# Designing a Nanobody Against a Klebsiella Efflux Permease

The target is a Klebsiella efflux RND transporter permease subunit, possibly just one domain of it.

Target sequence: PNIAQTQVKLIPKAPGMTPEEVESRVITPIEQEMLGIPNQAILRSAAKYAIADITIDFTDGTDIYWARQQVAERLSGVMGDLP

Starting nanobody: QVQLVESGGGLVQAGDSLRLSCAASGRTLDDYTVAWFRQAPGKEREFVAAIIWSDDRKYYADSVRGRFTISKDNAKNTVNLRMNSLKSEDTAIYYCAARESSPRTITFRPEHYQYWGQGTQVTVSS

The two are predicted to dock like this:
């Protein structure tokens, strides 16, 4: 059977924002902050009305608890800049 | 089916600016993500910047953010990398690479890119 890939998902809420606003004001700042995390393979996102869906896939063998900690640390550093 | 040719490399002094171009032929880049990678002597290829052609979303490695700008030119079917405030650490062979886009997806691994140029040398002397 396939081994599940290490993946961290973020689902930020953005009340009242159009998908264009969610992309520019929520997704882009978060994505830029995440780019420094080692062992990333793929960064995916979707902007929806009032909500963002951001997924970070890590390389095979990456510890999920380490990956979640890395994402949490970077997210805390950017949260003050988000609307 | 996509052929990529880089140009614009050269020898420059620290602090200078340089503009790299990646011209595509065979197919238009409408459905592609284009990225620049670089490889310094003795190191693995590292991600520099990427642009998703269809929505013009741009991504930069931490080491170049604020100094490099990636852009596209629809009429010329090219992707450009403007490199400002160059440092000796930026010395490398710069490769243009392309892959078929998945919506709002960016990948940082060279093996995920299907098409590659031959590379252009950028040398920054102090």
């Amino acid at each position: 059977p396939n081994i599940a890939q290490t993946q961290v998902k973020l689902i930020p809420k953005a009340p009242g924002m159009t998908p264009e606003e969610v992309e520019s004001r929520v997704i882009t700042p978060i994505e830029q902050e995440m780019l420094g995390i080692p062992n990333q393979a793929i960064l995916r996102s979707a902007a929806k009305y009032a909500i963002a869906d951001i997924t970070i896939d890590f390389t095979d063998g990456t510890d999920i608890y380490w990956a979640r900690q890395q994402v949490a640390e970077r997210l805390s550093g950017v949260m003050g800049d988000l609307p | 089916q996509v052929q990529l040719v880089e140009s614009g490399g050269g020898l420059v002094q620290a602090g200078d600016s340089l503009r790299l171009s990646c011209a595509a032929s065979g197919r238009t880049l409408d459905d592609y993500t284009v990225a620049w990678f670089r490889q310094a002597p003795g190191k693995e290829r590292e991600f520099v910047a990427a642009i998703i052609w269809s929505d013009d979303r741009k991504y930069y490695a931490d080491s170049v953010r604020g100094r490099f700008t990636i852009s596209k030119d629809n009429a010329k079917n090219t992707v450009n990398l403007r490199m400002n405030s160059l440092k000796s650490e930026d010395t490398a062979i710069y490769y243009c690479a392309a892959r078929e886009s998945s919506p709002r997806t960016i990948t940082f691994r060279p093996e995920h890119y299907q098409y590659w140029g031959q590379g252009t040398q950028v040398t920054v002397s102090s």

The site combined a helical surface, including target E23, E31 and L35, with a strand running from A41 to A47. Numbering is sequential along each chain, rather than following an antibody scheme. All structures, and all judgments of whether a change helped binding, were computed rather than measured.

## Candidate 1

The first swaps were Y to H at position 59, in CDR2, and I to V at position 106, in CDR3. The starting nanobody had no reliable pose, so neither old residue had known contacts. The pair was disfavored by the calculation. No dependable complex emerged to explain why.

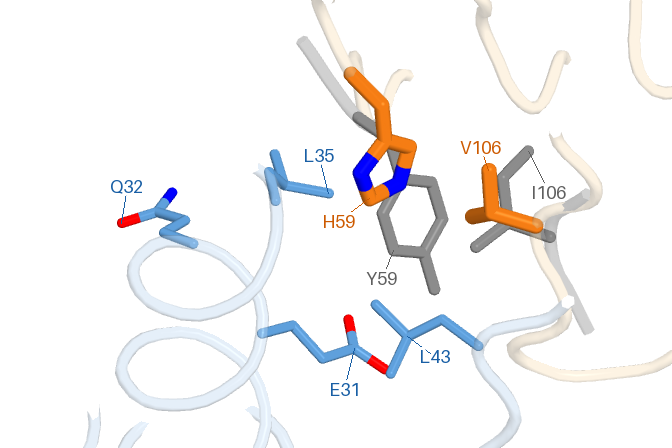
Y59H and I106V near target E31, Q32, L35 and L43, with old side chains gray, new ones orange and target residues blue. The close-ups each come from a single predicted structure, whose polar contacts are dashed; the text follows the consensus of the predictions, so the two can differ.

## Candidate 2

Again from the start, CDR3 changed from I to L at position 106 and F to K at position 108. Predicted binding improved, making this the current lead. A pose appeared: binder L106 lay against target L35 and L43 and formed a backbone hydrogen bond with L43, while K108 bonded to the backbone of target L35 and I37. Strand pairing beside a hydrophobic patch plausibly anchored the loop.

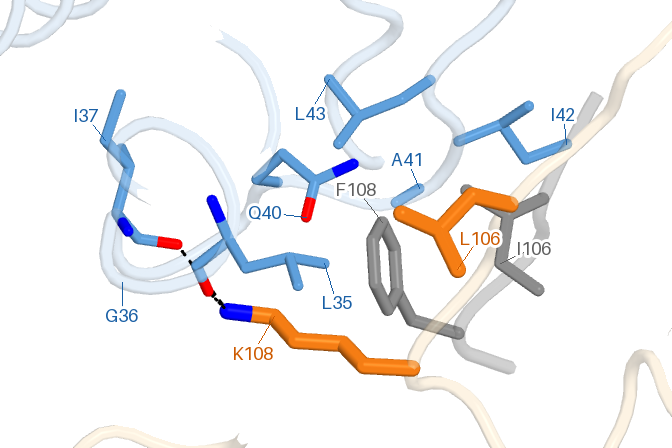
F108K and I106L with target L35, I37 and L43.

## Candidate 3

Y to W at position 59 accompanied K to Q at position 108. The tyrosine had touched target T28, E31, Q32 and L35, hydrogen-bonding to E31; the lysine had bonded to target backbone. Predicted affinity was far lower, and the pose became uncertain. Tryptophan's bulk or the missing lysine charge could have been responsible.

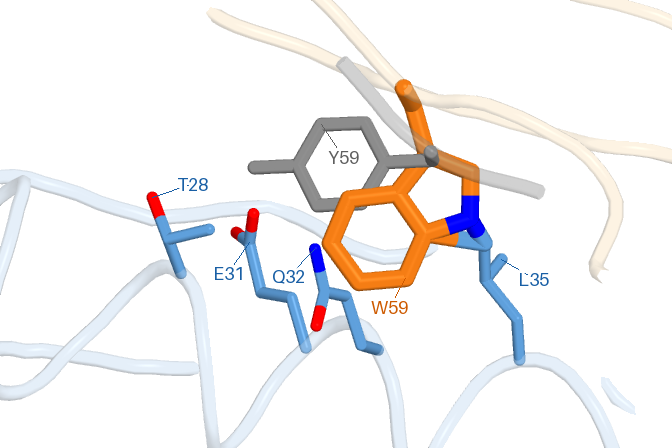
Y59W beside target T28, E31, Q32 and L35.

## Candidate 4

A single CDR3 swap, R to G at position 104, removed a salt bridge with target E23. It outperformed the current lead in silico and replaced it. The glycine only grazed target L43, R44 and S45, so the contacts did not explain the gain.

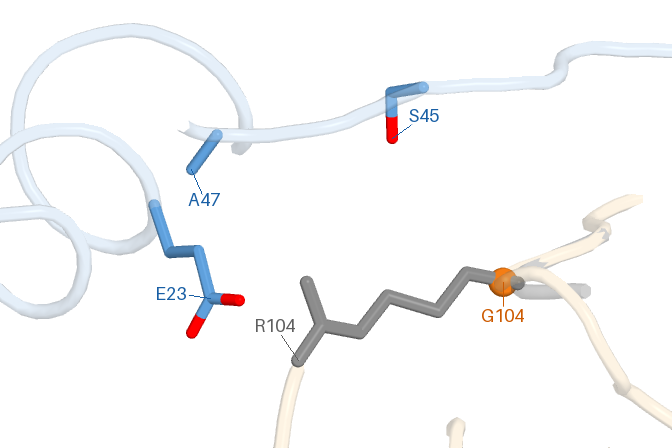
R104G near target E23, S45 and A47.

## Candidate 5

Y to G at position 59 removed the ring resting on the target helix, while H to M at position 112 replaced a CDR3 residue touching target A41 and I42. A large predicted loss followed, with no trustworthy pose. Disturbing helix and strand contacts together was probably too costly.

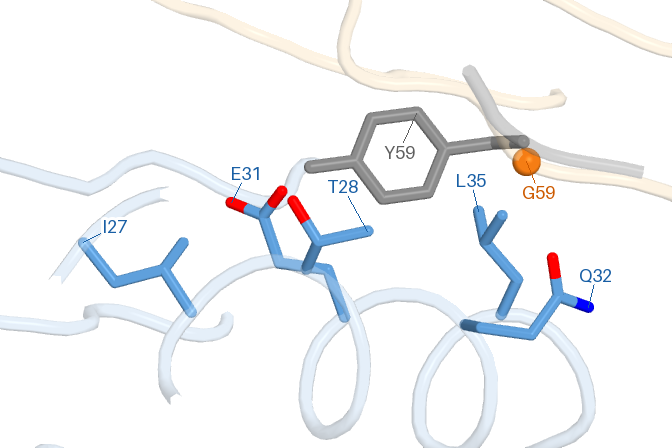
Y59G beside target E31, Q32 and L35.

## Candidate 6

Three swaps came together: R to Y at position 57, L to Y at position 106 and T to R at position 107. Binder R57, in CDR2, had formed a salt bridge with target E31; L106 had covered L35 and L43; T107 had contacted A41 and I42. The calculation strongly disfavored the trio and found no convincing pose. Lost charge pairing and crowding were both possible causes.

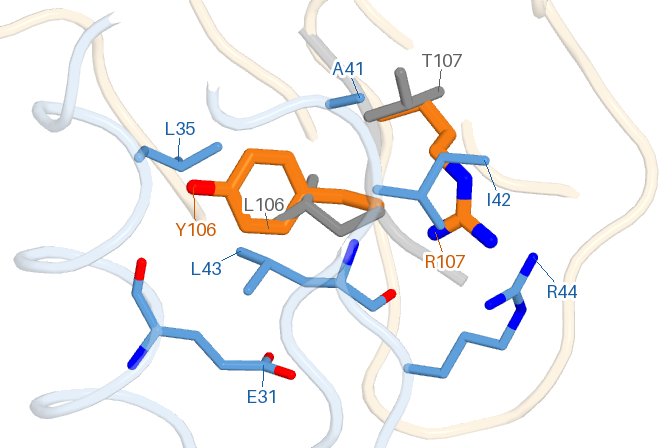
L106Y and T107R laid onto the earlier pose, near target L35, I42 and L43.

## Candidate 7

G to A at position 104 enlarged a residue with little contact, and K to I at position 108 replaced the lysine bonded to target backbone. Predicted affinity was higher, and both swaps were kept. Binder A104 formed a backbone hydrogen bond with target S45, I108 packed against L35 and Q40, and binder R109 bonded to the Q40 backbone. Longer strand pairing and nonpolar packing may both have helped.

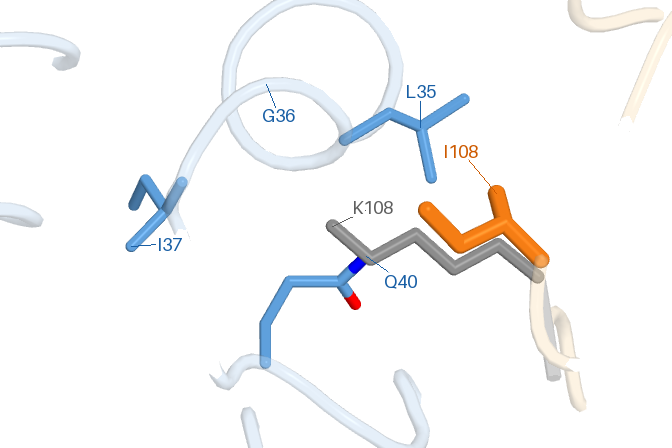
K108I with target L35, G36, I37 and Q40.

## Candidate 8

This candidate combined Y to H at position 59, T to I at position 105 and T to S at position 107. The tyrosine had lain on the helix, T105 had skimmed the strand, and T107 had contacted target A41 and I42. Predicted binding was sharply reduced. Without a reliable pose, lost packing at positions 59 and 107 was only a guess.

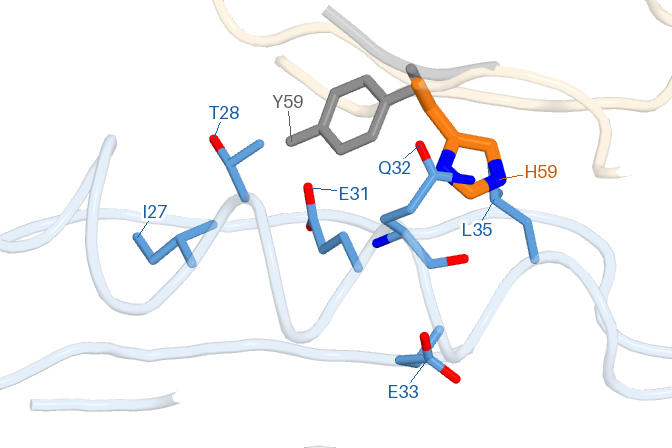
Y59H laid onto the earlier pose, near target T28, E31, Q32 and L35.

## Candidate 9

D to S at position 30 altered a CDR1 residue with no persistent target contact. The variant badly underperformed in silico and had no dependable pose. The contacts offered no explanation.

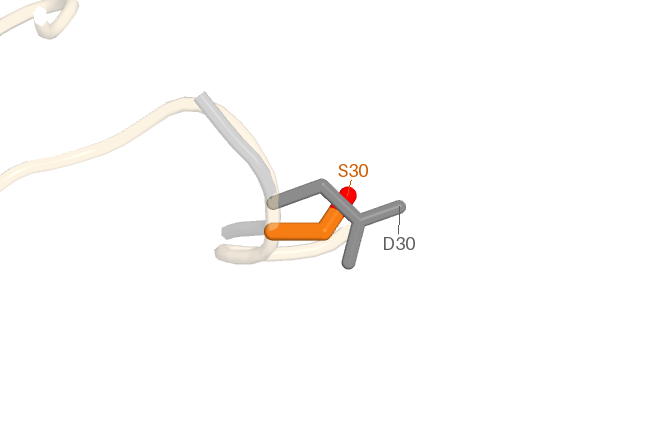
D30S laid onto the earlier pose, with no target residue close enough to draw.

## Candidate 10

A to G at position 104 came with T to H at position 107. The alanine had paired with target S45; the threonine had bonded to the A41 backbone and touched I42. The result was a predicted gain and a new current lead.

Binder G104 kept the backbone bond, and H107 packed against target I42. Binder R57 and D62 gained salt bridges with target E23 and R74, respectively, while Y59 lost contact with T28 and Q32. A small shift toward better charge pairing may have contributed.

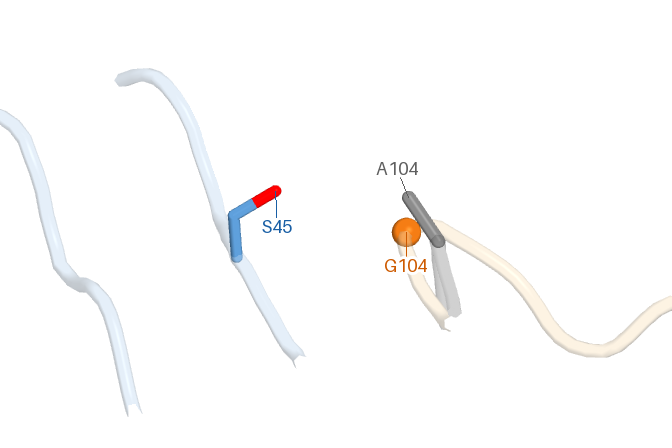
A104G beside target S45.

## Candidate 11

Next were G to D at position 104, which paired with target S45, and T to S at position 105, which lightly touched the strand. Predicted affinity fell steeply. Binder D104 retained the backbone bond and S105 remained peripheral. A negative charge near target E23 was a plausible liability, though untested alone.

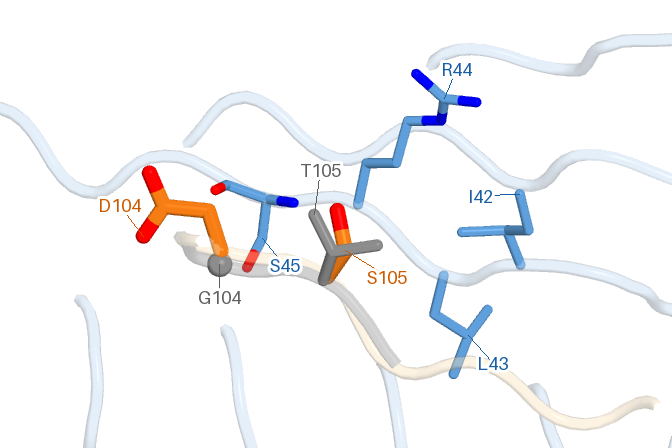
G104D and T105S along target I42, L43, R44 and S45.

## Candidate 12

L to I at position 106 changed the residue covering target L35 and L43, and R to G at position 109 removed a side chain resting on A41 and T59. This pair was heavily disfavored by the calculation. The pose changed: binder I106 now touched target I42, and G109 brushed S45 and A46. The loop had apparently slipped along the strand.

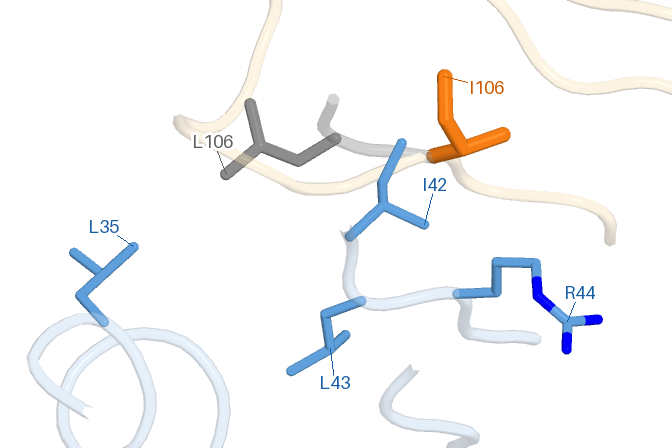
L106I with target L35, I42, L43 and R44.

## Candidate 13

The swaps were L to R at position 106, over target L35 and L43, and H to W at position 107, against I42. The predicted loss was large. Binder W107 still touched I42, and R106 formed salt bridges with target E23 and E31, but its hydrophobic contacts vanished and binder Y59 lost E31. The new charge pairs probably could not compensate.

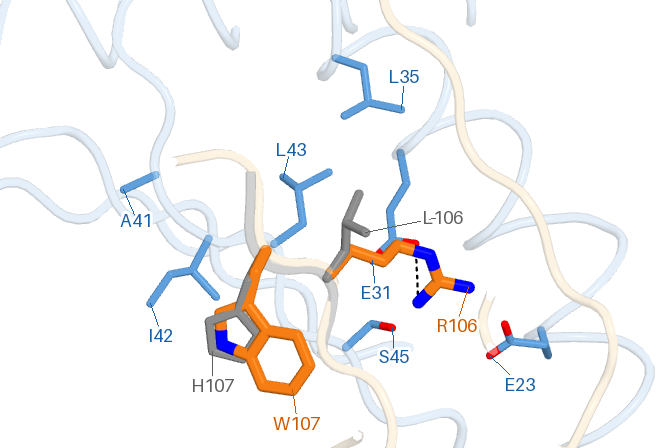
L106R and H107W near target E23, E31, L35 and I42.

## Candidate 14

D to S at position 30, away from the interface, was paired with K to I at position 58, a CDR2 residue grazing target Q32. Predicted binding was essentially unchanged, as were both positions' contacts, and the current lead stayed. The loss in candidate 9 therefore seemed to depend on the surrounding sequence.

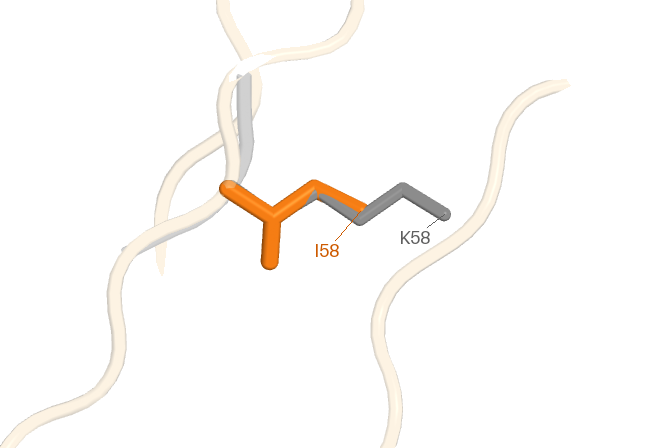
K58I, with no target residue close enough to draw.

## Candidate 15

S to A at position 101 and S to V at position 102 changed two CDR3 residues lacking steady contacts. The calculation showed no real preference, and neither was kept. Both still missed the target, which likely explained the tolerance.

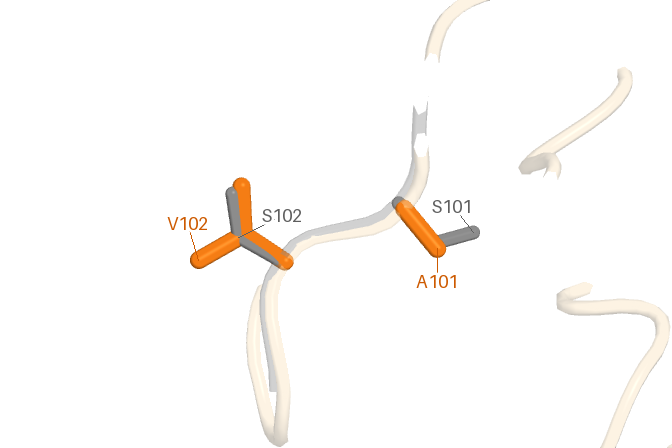
S101A and S102V, with no target residue in drawing range.

## Candidate 16

K to I at position 58, near target Q32, was combined with S to V at position 102, off the interface. Predicted affinity held about level, leaving the current lead in place. Neither residue gained contacts, consistent with peripheral roles.

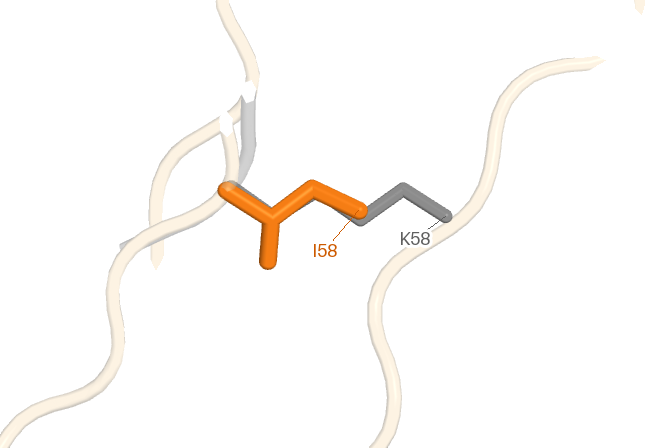
K58I, with no nearby target residue to show.

## Candidate 17

This candidate carried D to E at position 55, S to V at position 102 and G to R at position 104. Binder D55, in CDR2, had sat near the like-charged target E23; S102 had touched nothing steadily; G104 had paired with S45. The calculation favored the combination, which became the current lead.

Binder R104 kept the backbone pairing, formed a salt bridge with target E23, added hydrogen bonds to S45 and packed against S45 and A46. Binder E55 and V102 made no steady contacts, while Y59 traded target E31 for L43. The arginine's contacts and reduced repulsion may both have helped. Since removing this arginine had been favored in candidate 4, its value seemed to depend on its neighbors.

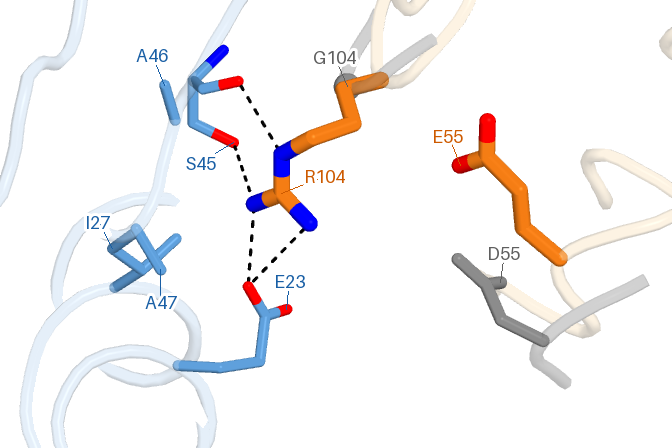
G104R and D55E near target E23, S45 and A46.

## Candidate 18

R to Y at position 57 removed salt bridges with target E23 and E31, and I to S at position 108 shortened a side chain touching L35, Q40 and A41. Predicted binding dropped drastically, with no credible pose. Two anchors had probably been weakened at once.

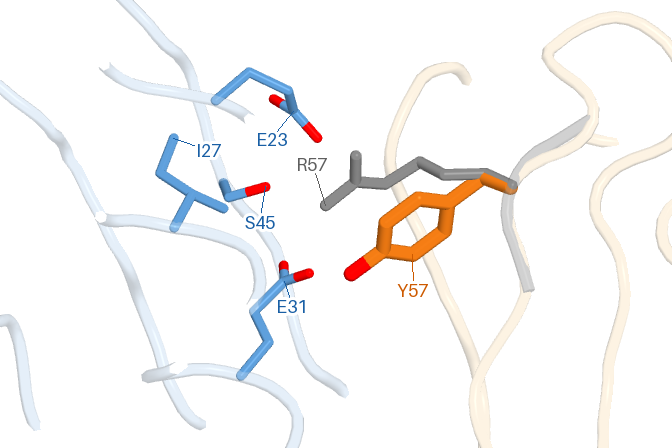
R57Y laid onto the earlier pose, near target E23, I27, E31 and S45.

## Candidate 19

R to M at position 57 replaced the partner of both target glutamates, and Y to H at position 59 replaced the ring against target L35 and L43. The variant underperformed in silico by a wide margin. Binder H59 hydrogen-bonded to target E31 and still touched L35, but M57 only brushed E31 and S45. The missing salt bridges were a likely cause.

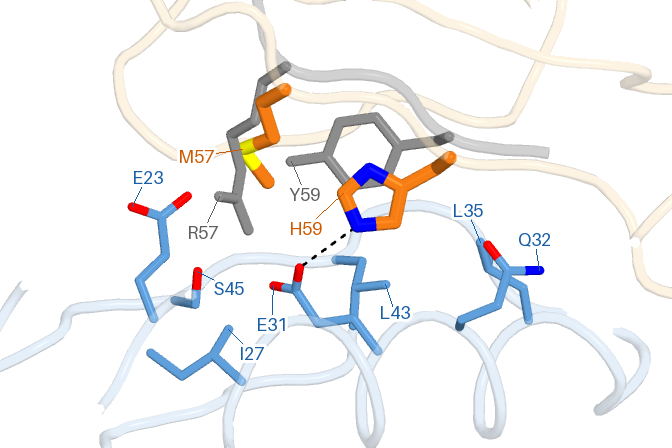
Y59H and R57M near target E23, E31, L35 and S45.

## What the target wants

Candidate 17 was the best design overall, with a confidently modelled interface and far better predicted binding than the start. It retained D55E, S102V, I106L, T107H and F108I, with position 104 back at arginine.

Final sequence: QVQLVESGGGLVQAGDSLRLSCAASGRTLDDYTVAWFRQAPGKEREFVAAIIWSEDRKYYADSVRGRFTISKDNAKNTVNLRMNSLKSEDTAIYYCAARESVPRTLHIRPEHYQYWGQGTQVTVSS

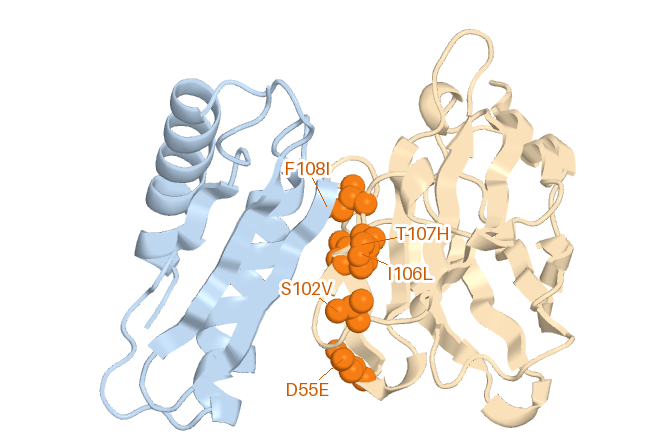
The final complex, target pale blue and binder pale orange, with side chains that differ from the start as orange spheres.

The predictions favored a CDR3 paired along the target strand, with backbone bonds from binder positions 104, 106 and 108 to target S45, L43 and A41. Hydrophobic L106 and I108 and aromatic Y59 covered target L35, while binder H107, H112 and R109 packed around A41 and I42. Positive charge suited target E23 and E31, supplied by binder R57 and, in the final setting, R104. Framework Y60, D62 and R65 added contacts with target Q32, E33 and G36.

The predictions argued against replacing binder R57 or Y59, putting an acid at 104, or placing large or charged residues at 106, although each was tested only alongside other swaps. Positions 58, 101 and 102 appeared tolerant.